Designing a minibinder against an N-acetyltransferase domain-containing protein

The target is an N-acetyltransferase domain-containing protein from Pteriomorphia.

Target sequence, possibly a single domain of the protein: MLLKESRPFITSLPMVDTLVTGKHVIIDYMTERQFSETYLMIQEAAERGDGFGVDEFLNENLFREELIGSDCFVITCKETGELLASFMLAVSKFYRGASSVVDPFIIVKSTARGQGLGLFAMLKAIDFSKRLGYEAMYVDTFTNNVALLHILKKIGGFQQVGLLPVGGKMKNGEIVGSVIFYMELSNDCT

Starting binder sequence: MRFSEAEKKALKKFFRKLLPEFKRIEEKSPDEITPEERAFLEAFDAFADFLRRYDPFLLNSFLRDD

Computed backbone of the complex, before any changes:
């Protein structure tokens, strides 16, 4: 994999799109206010044991530090401005010495579930990762994250390449595994 | 952080002044882009990448219309 001197950015935002339900959404770069909102959504998910480990991000500043160098986006309701989902594209920690491999991070607001936002956000994450010049994607998720596992199978093109038997700890004390999937991004189109 | 709020505001003004030209050139077919325009695109990408590495939201705040 080649090191890039600098990564491009997305110039076509804000982008208007439509969910499978017919709801109109706007995709744009995340603001600081929306980051704070995203953090609260993540804390709420961790309370439920839904894709995040106990104390994974103890405070907003630790979460902010994890996102330095990442590209962060939001999906909002066009009519109300309500934050529906967020996706963050970071350099993967599974690869040494290069920045060409992306690790996507997706969260859907709990009250906005059931509208296909998870699949929608993952498809945008893949498309935006290609536009940002990433050549490959590693997705890791807890073995109990049934929703994300279903989304990855539905999209296709992900190959399971690993399993960490001790992947994380849920709020209830349960130890869950973490599965690792791979997708190549660079091969097919510009 | 090394930049004051005044310095960030000045950087944003500079970034936003150049952004329309970046977009204009970026929309061209690759064989229509001059070597000078290519150098500008690369320099602007480097500037944007610096902002991305400074903190998670500086580049975002420069790109958003508010």
């Amino acid at each position: 994999m080649l090191l890039k001197e600098s990564r491009p950015f997305i110039t076509s935002l804000p982008m208007v799109d439509t969910l499978v339900t017919g709801k109109h959404v706007i995709i744009d770069y995340m603001t600081e206010r929306q980051f704070s909102e995203t953090y609260l959504m993540i804390q709420e998910a961790a309370e439920r044991g839904d894709g995040f480990g106990v104390d994974e991000f103890l405070n907003e500043n630790l979460f902010r530090e994890e996102l330095i160098g990442s590209d962060c986006f939001v999906i909002t309701c066009k009519e109300t401005g309500e934050l529906l989902a967020s996706f963050m594209l970071a350099v993967s920690k599974f690869y040494r010495g290069a920045s060409s491999v992306v690790d996507p991070f997706i969260i859907v607001k709990s009250t906005a579930r059931g509208q296909g936002l998870g699949l929608f956000a993952m498809l945008k994450a893949i498309d935006f990762s290609k536009r940002l010049g990433y050549e490959a994607m590693y997705v890791d998720t807890f073995t109990n994250n049934v929703a994300l596992l279903h989304i990855l199978k539905k999209i296709g093109g992900f190959q399971q390449v690993g399993l960490l038997p001790v992947g994380g700890k849920m709020k209830n004390g349960e130890i869950v595994g973490s599965v690792i999937f791979y997708m190549e991004l660079s091969n097919d189109c510009t | 952080m090394r930049f004051s709020e005044a310095e960030k505001k000045a950087l944003k003004k500079f970034f936003r002044k150049l952004l329309p030209e970046f977009k204009r050139i970026e929309e061209k077919s690759p064989d229509e882009i001059t070597p000078e325009e290519r150098a500008f695109l690369e320099a602007f990408d480097a500037f944007a990448d610096f902002l991305r590495r400074y903190d998670p939201f500086l580049l975002n705040s420069f790109l958003r219309d508010d």

Every structure and binding outcome described here comes from computation, not from experiment.

What happens with L19->W, which enlarges a leucine in the binder's first helix that rests against target F9? The change is predicted to weaken binding, so the starting design remains the incumbent, the best design so far. The tryptophan reaches target F9 and T11, but binder F22 loses its contact with T11 and binder E26 its hydrogen bond to it. The large ring may displace its neighbours.

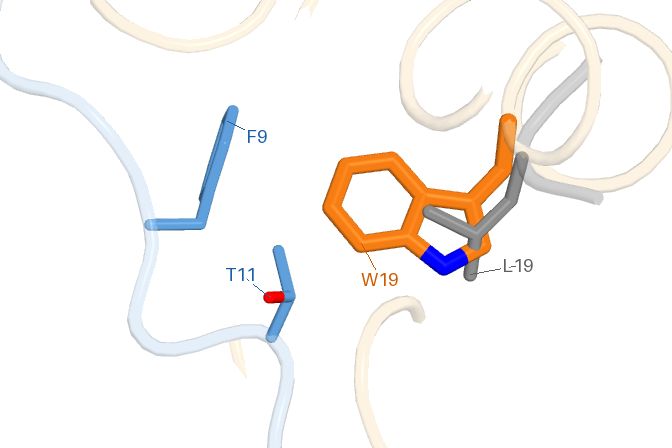
Binder change L19->W beside target F9 and T11, with the old side chain gray, the new one orange and target residues blue. Dashes in these pictures mark polar contacts in a single prediction; the discussion ignores those that don't recur across predictions.

Binder A48, in the second helix, also touches target F9, so how does A48->T fare? This variant is a poorer predicted binder and is dropped. Threonine still meets F9, but binder D49 leaves target S6 and binder R52 loses a hydrogen bond to the backbone of target R7. A branched, partly polar side chain may fit less neatly here than alanine.

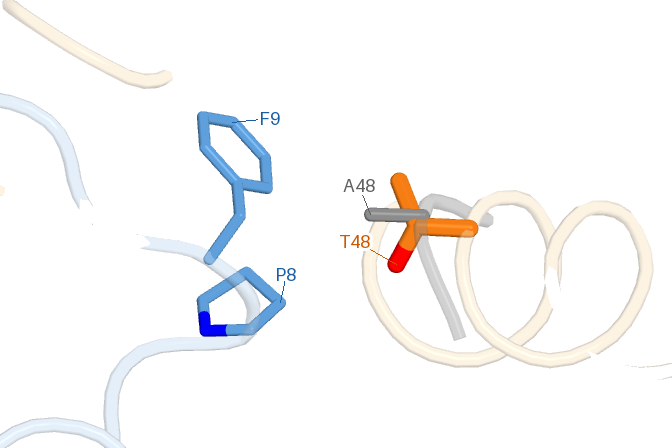
Binder change A48->T beside target P8 and F9.

What if L19->M, F44->W, A48->K and R52->F come together? The first three binder positions touch target F9, while binder R52 hydrogen-bonds to the backbone of target R7, P8 and G69 and forms a salt bridge with target D71. Predicted binding is far weaker, and the incumbent stays. The variant cannot be placed reliably on the target. Losing arginine's polar bonds and putting a charge beside F9 are both plausible causes.

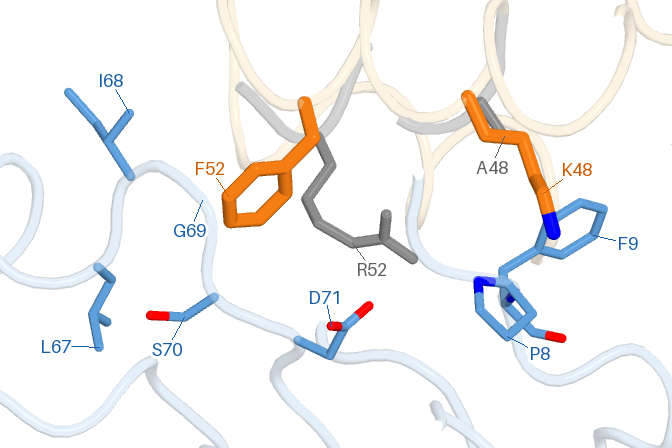
Binder changes R52->F and A48->K, laid onto the earlier design's pose, with target P8, F9, L67, I68, G69, S70 and D71.

What does F22->Y do, adding a hydroxyl to a first-helix ring that lies against target F9 and T11? It is predicted to strengthen binding, and this variant becomes the incumbent. Tyrosine keeps both contacts, and binder D45 now meets target R7 and P8, although binder R64 loses a hydrogen bond to target Q34. The hydroxyl has no evident partner on the target, so the benefit may come from a subtle adjustment of the fit.

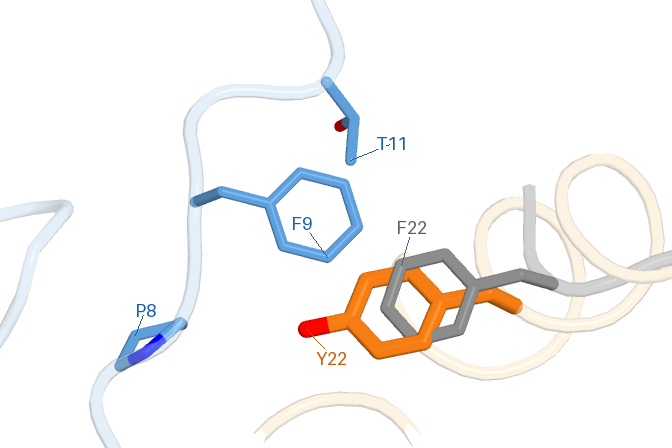
Binder change F22->Y beside target P8, F9 and T11.

How does the binder respond to L19->E, E42->Y, F44->M and L59->D? Its L19 and F44 sit against target F9, L59 in its third helix grazes that ring, and its E42 has no lasting contact. The result is a much poorer predicted binder, and it is discarded. No dependable model of the complex emerges, but placing acidic groups around a hydrophobic ring is probably costly, since they must shed water without gaining a partner.

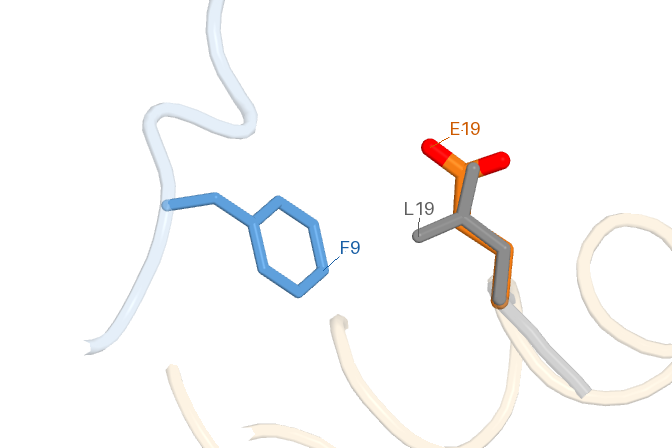
Binder change L19->E, laid onto the earlier design's pose, with target F9.

What follows from L19->I, Y22->T, K23->E and R52->K? Between them, the three first-helix residues cover target F9 and T11, while binder R52 links the target's R7 and P8 to its G69 and D71. The set is predicted to weaken binding and is not kept. The binder shifts, and none of the three new first-helix residues holds F9 or T11. Binder K52 preserves the salt bridge to target D71, which suggests that lost packing accounts for at least part of the decline.

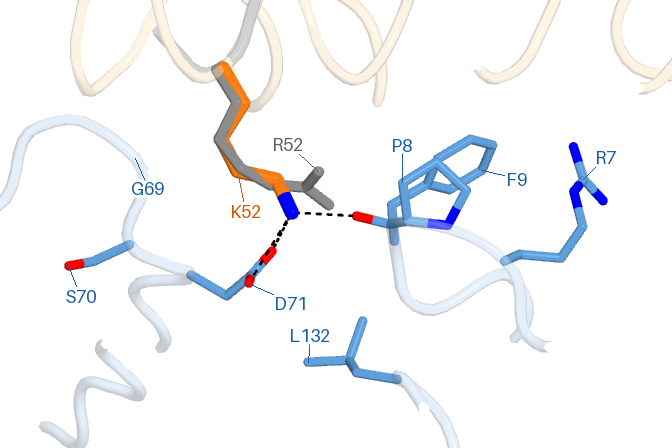
Binder change R52->K among target R7, P8, F9, G69, S70, D71 and L132.

Does L41->M matter, at a second-helix position with no consistent target contact? Predicted binding is essentially unchanged, and the incumbent is retained. Methionine does not engage the target either, so this exchange of similar hydrophobic side chains probably leaves the interface alone.

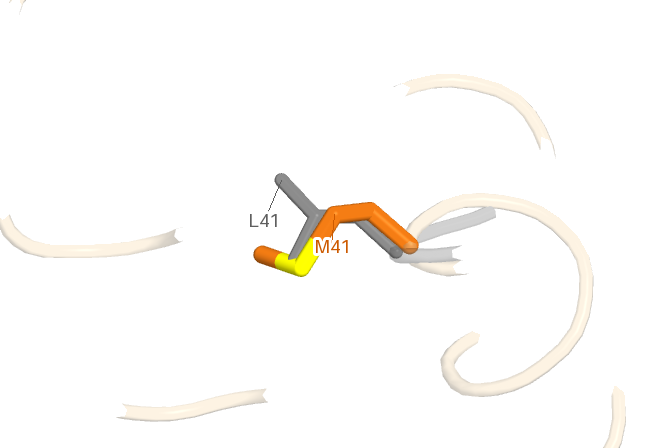
Binder change L41->M, with no target residue near enough to be drawn.

What about F44->W, D49->K, P56->A and F57->W? Binder F44 and D49 touch target F9 and S6, respectively. In the binder's following loop, P56 meets target R64, L67 and I68, and F57 meets target M30, E32, F35 and R64. These changes are predicted to weaken binding greatly and are set aside. Binder W44 stays on target F9, and W57 gains a hydrogen bond to target E32, but the binder moves: its K49 now touches target P8, and its A56 trades proline's packing for a backbone hydrogen bond to target I68 and contact with G69. The redistributed bulk may spoil the match between the surfaces.

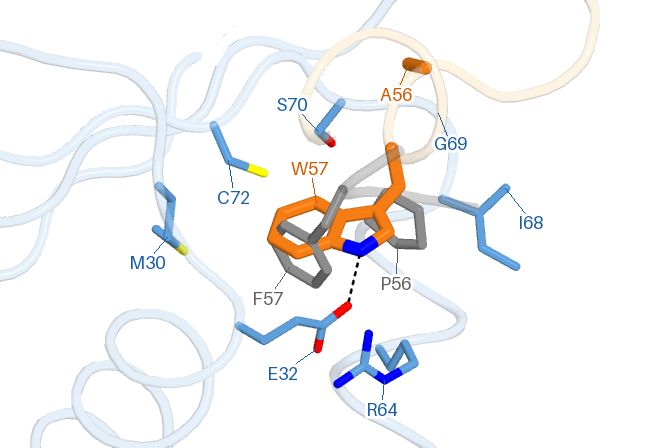
Binder changes F57->W and P56->A with target M30, E32, R64, I68, G69, S70 and C72.

What does L19->E do alone, replacing the leucine against target F9? It gives a poorer predicted binder, so leucine stays. Glutamate makes no stable target contact, binder E26 stops packing against target T11, and binder R64 lets go of target Y29. Together with the tryptophan result, this suggests that position 19 needs a hydrophobic side chain of moderate size.

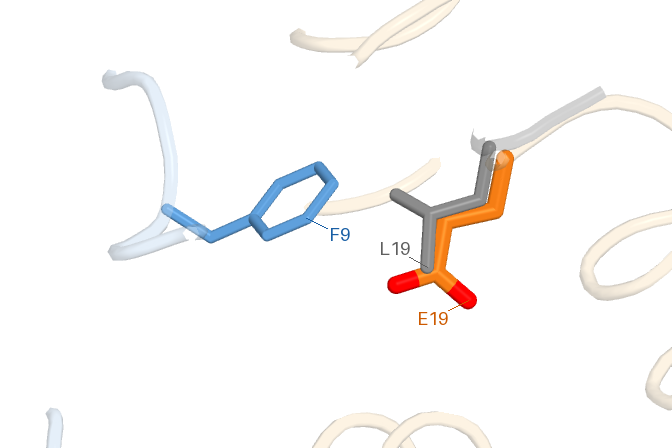
Binder change L19->E beside target F9.

How do E26->S, F44->W, A46->L and L63->M work together? Binder E26 hydrogen-bonds to target T11, binder F44 touches target F9, binder A46 brushes target S6, and binder L63 lies against target F9 and Y29. Predicted binding weakens, and the incumbent holds. Binder W44, L46 and M63 keep their predecessors' partners, but S26 only grazes target T11, and binder P56 loses target R64 and L67. Serine may be too short to keep the hydrogen bond, though its effect is not isolated.

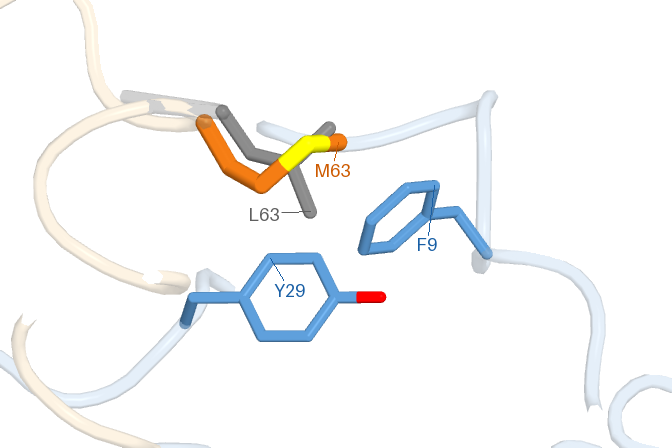
Binder change L63->M beside target F9 and Y29.

What comes of E5->D, L41->M, D45->I and F57->L? Binder E5 and L41 have no regular target partners, binder D45 touches target R7 and P8, and binder F57 rests on target M30, E32, F35 and R64. This variant is a better predicted binder, and all four changes enter the incumbent. Binder D5 and M41 stay out of contact, I45 meets target S6, and L57 keeps target M30, E32 and F35. Binder N60 also gains a hydrogen bond to the backbone of target C72. The smaller leucine may let the loop settle, but no single change can be credited.

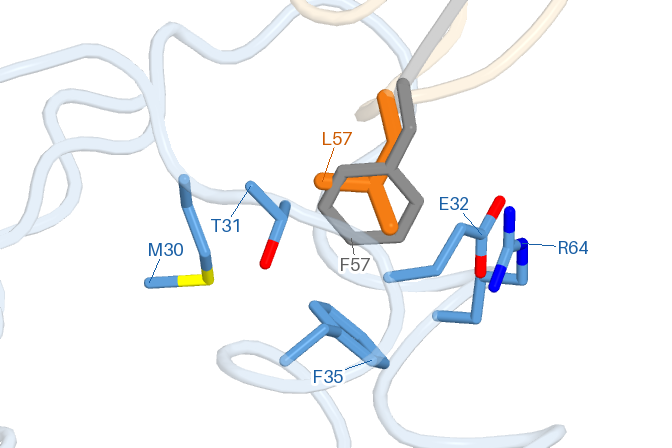
Binder change F57->L with target M30, T31, E32, F35 and R64.

Where do K23->S, E42->W, N60->I and R64->H lead? Binder K23 and E42 lightly touch target T11 and L3, respectively. Binder N60 meets target Y29 and hydrogen-bonds to the backbone of target M30 and C72, while binder R64 pairs with target D28, bonds to the Y29 backbone and touches T31. Predicted binding falls sharply, and none of the changes is kept. The modelled placement is too uncertain to read contacts from. Lost polar bonds are a likely factor, since isoleucine's side chain cannot hydrogen-bond and histidine is shorter than arginine and usually neutral.

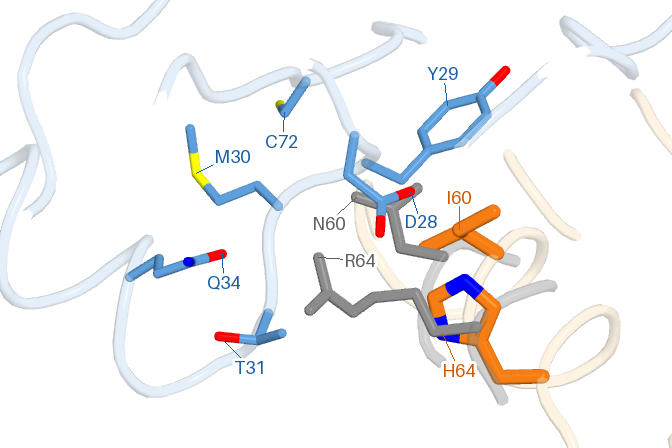
Binder changes R64->H and N60->I with target D28, Y29, M30, T31, Q34 and C72.

What is the effect of F44->L, D49->N, P56->V and N60->S? Binder F44 touches target F9, and binder D49 meets target S6 and the R7 backbone. Binder P56 lies on target R64, L67 and I68, and binder N60 engages target Y29, M30 and C72. The combination is predicted to strengthen binding and is carried forward whole. Binder L44 keeps target F9, N49 keeps the R7 backbone bond and touches target E5, and V56 adds target F35 to proline's partners. Binder S60 retains target Y29 without asparagine's hydrogen bonds. Broader hydrophobic packing may outweigh that loss, especially as binder F15, K23 and I45 now reach target F9, T11 and P8, respectively.

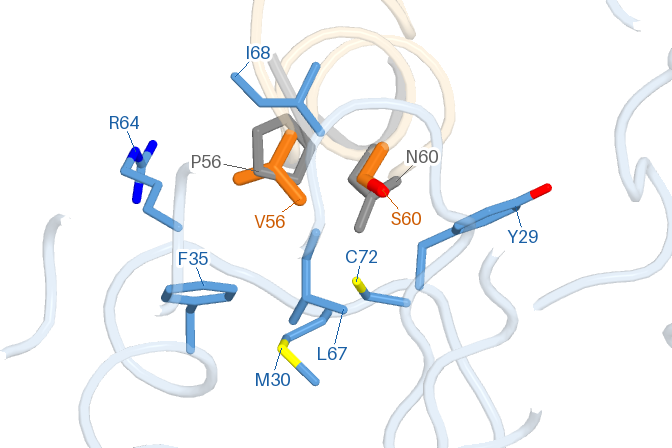
Binder changes P56->V and N60->S with target Y29, M30, F35, R64, L67, I68 and C72.

How does a variant with Y22->S, E26->K, R52->N and S60->Q compare? Binder Y22 covers target F9 and T11, binder E26 bonds to T11, binder R52 holds target D71 and nearby backbone, and binder S60 touches target Y29. It is a far poorer predicted binder, leaving the incumbent in place. Without a trustworthy structure the cause is uncertain, but removing both the aromatic ring and arginine's reach and charge could undo packing and polar bonds at once.

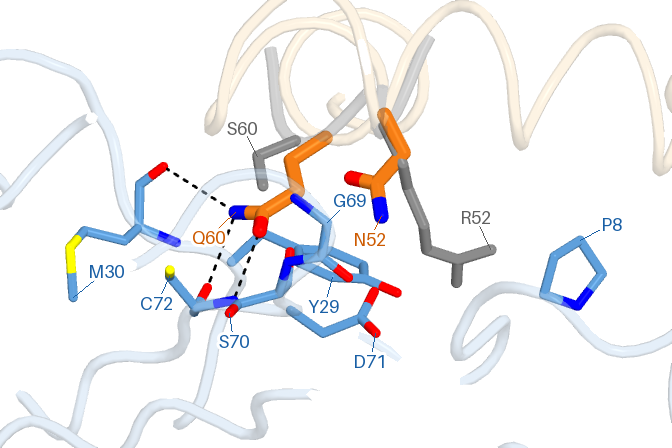
Binder changes R52->N and S60->Q with target P8, Y29, M30, G69, S70, D71 and C72.

What results from K23->Q, N49->W, R53->K and L63->I? Binder K23 touches target T11, binder N49 meets target E5 and the R7 backbone, binder R53 forms a salt bridge with target E5, and binder L63 contacts target F9 and Y29. The changes are predicted to weaken binding severely and are rejected. Binder Q23 and W49 gain hydrogen bonds to the backbone of target T11 and E5, respectively, and binder I63 keeps leucine's partners. However, binder K53 lacks the salt bridge, binder V56 loses target I68, and binder R64 loses target Y29. The new bonds apparently do not repay these losses.

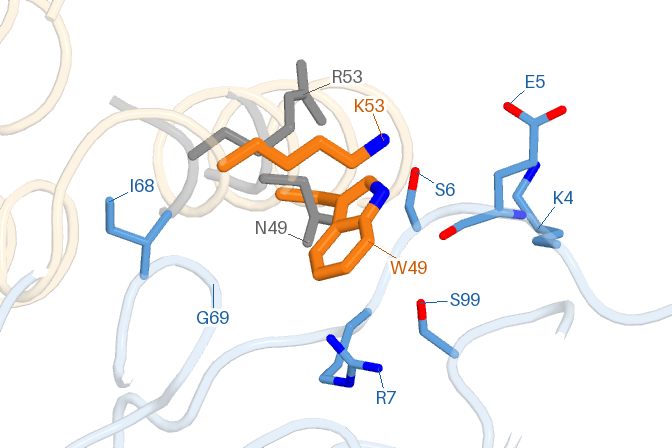
Binder changes N49->W and R53->K with target K4, E5, S6, R7, I68, G69 and S99.

The best design overall carries E5->D, F22->Y, L41->M, F44->L, D45->I, D49->N, P56->V, F57->L and N60->S. It is a far better predicted binder than the starting design, and its interface is modelled with confidence.

Final binder sequence: MRFSDAEKKALKKFFRKLLPEYKRIEEKSPDEITPEERAFMEALIAFANFLRRYDVLLLSSFLRDD

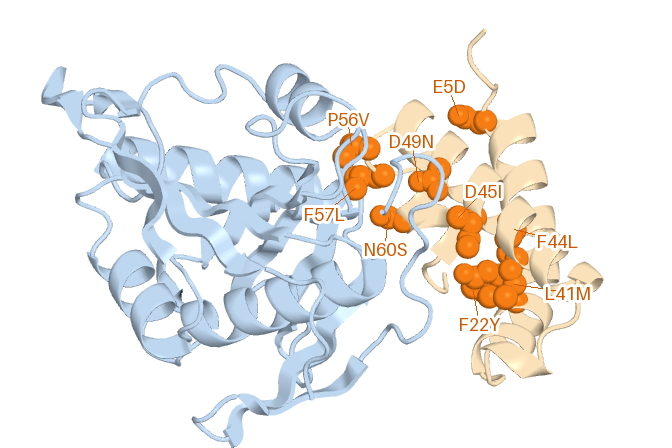
The whole final complex, with the target pale blue, the binder pale orange and side chains that differ from the start as orange spheres.

The predictions favor a binder that surrounds target F9 with largely hydrophobic side chains, here F15, L19, Y22, L44, A48 and L63. Single changes give the clearest guidance: leucine over tryptophan or glutamate at 19, tyrosine over phenylalanine at 22, and alanine over threonine at 48. They also favor, as parts of larger sets of changes, modest aliphatic residues at binder 56 and 57, facing the target patch formed by M30, F35, L67 and I68.

Around this packing, the favored design keeps long, charged side chains: binder R52 for target D71 and the backbone of R7 and P8, binder R64 for target D28 and Y29, binder R53 for target E5, and binder E26 for target T11. Small polar residues serve at binder 49 and 60. These preferences are less certain, because the positions change only in groups. The predictions argue against placing charges near target F9, crowding it with tryptophan, or giving up the binder's arginine salt bridges, even when a variant gains new contacts elsewhere.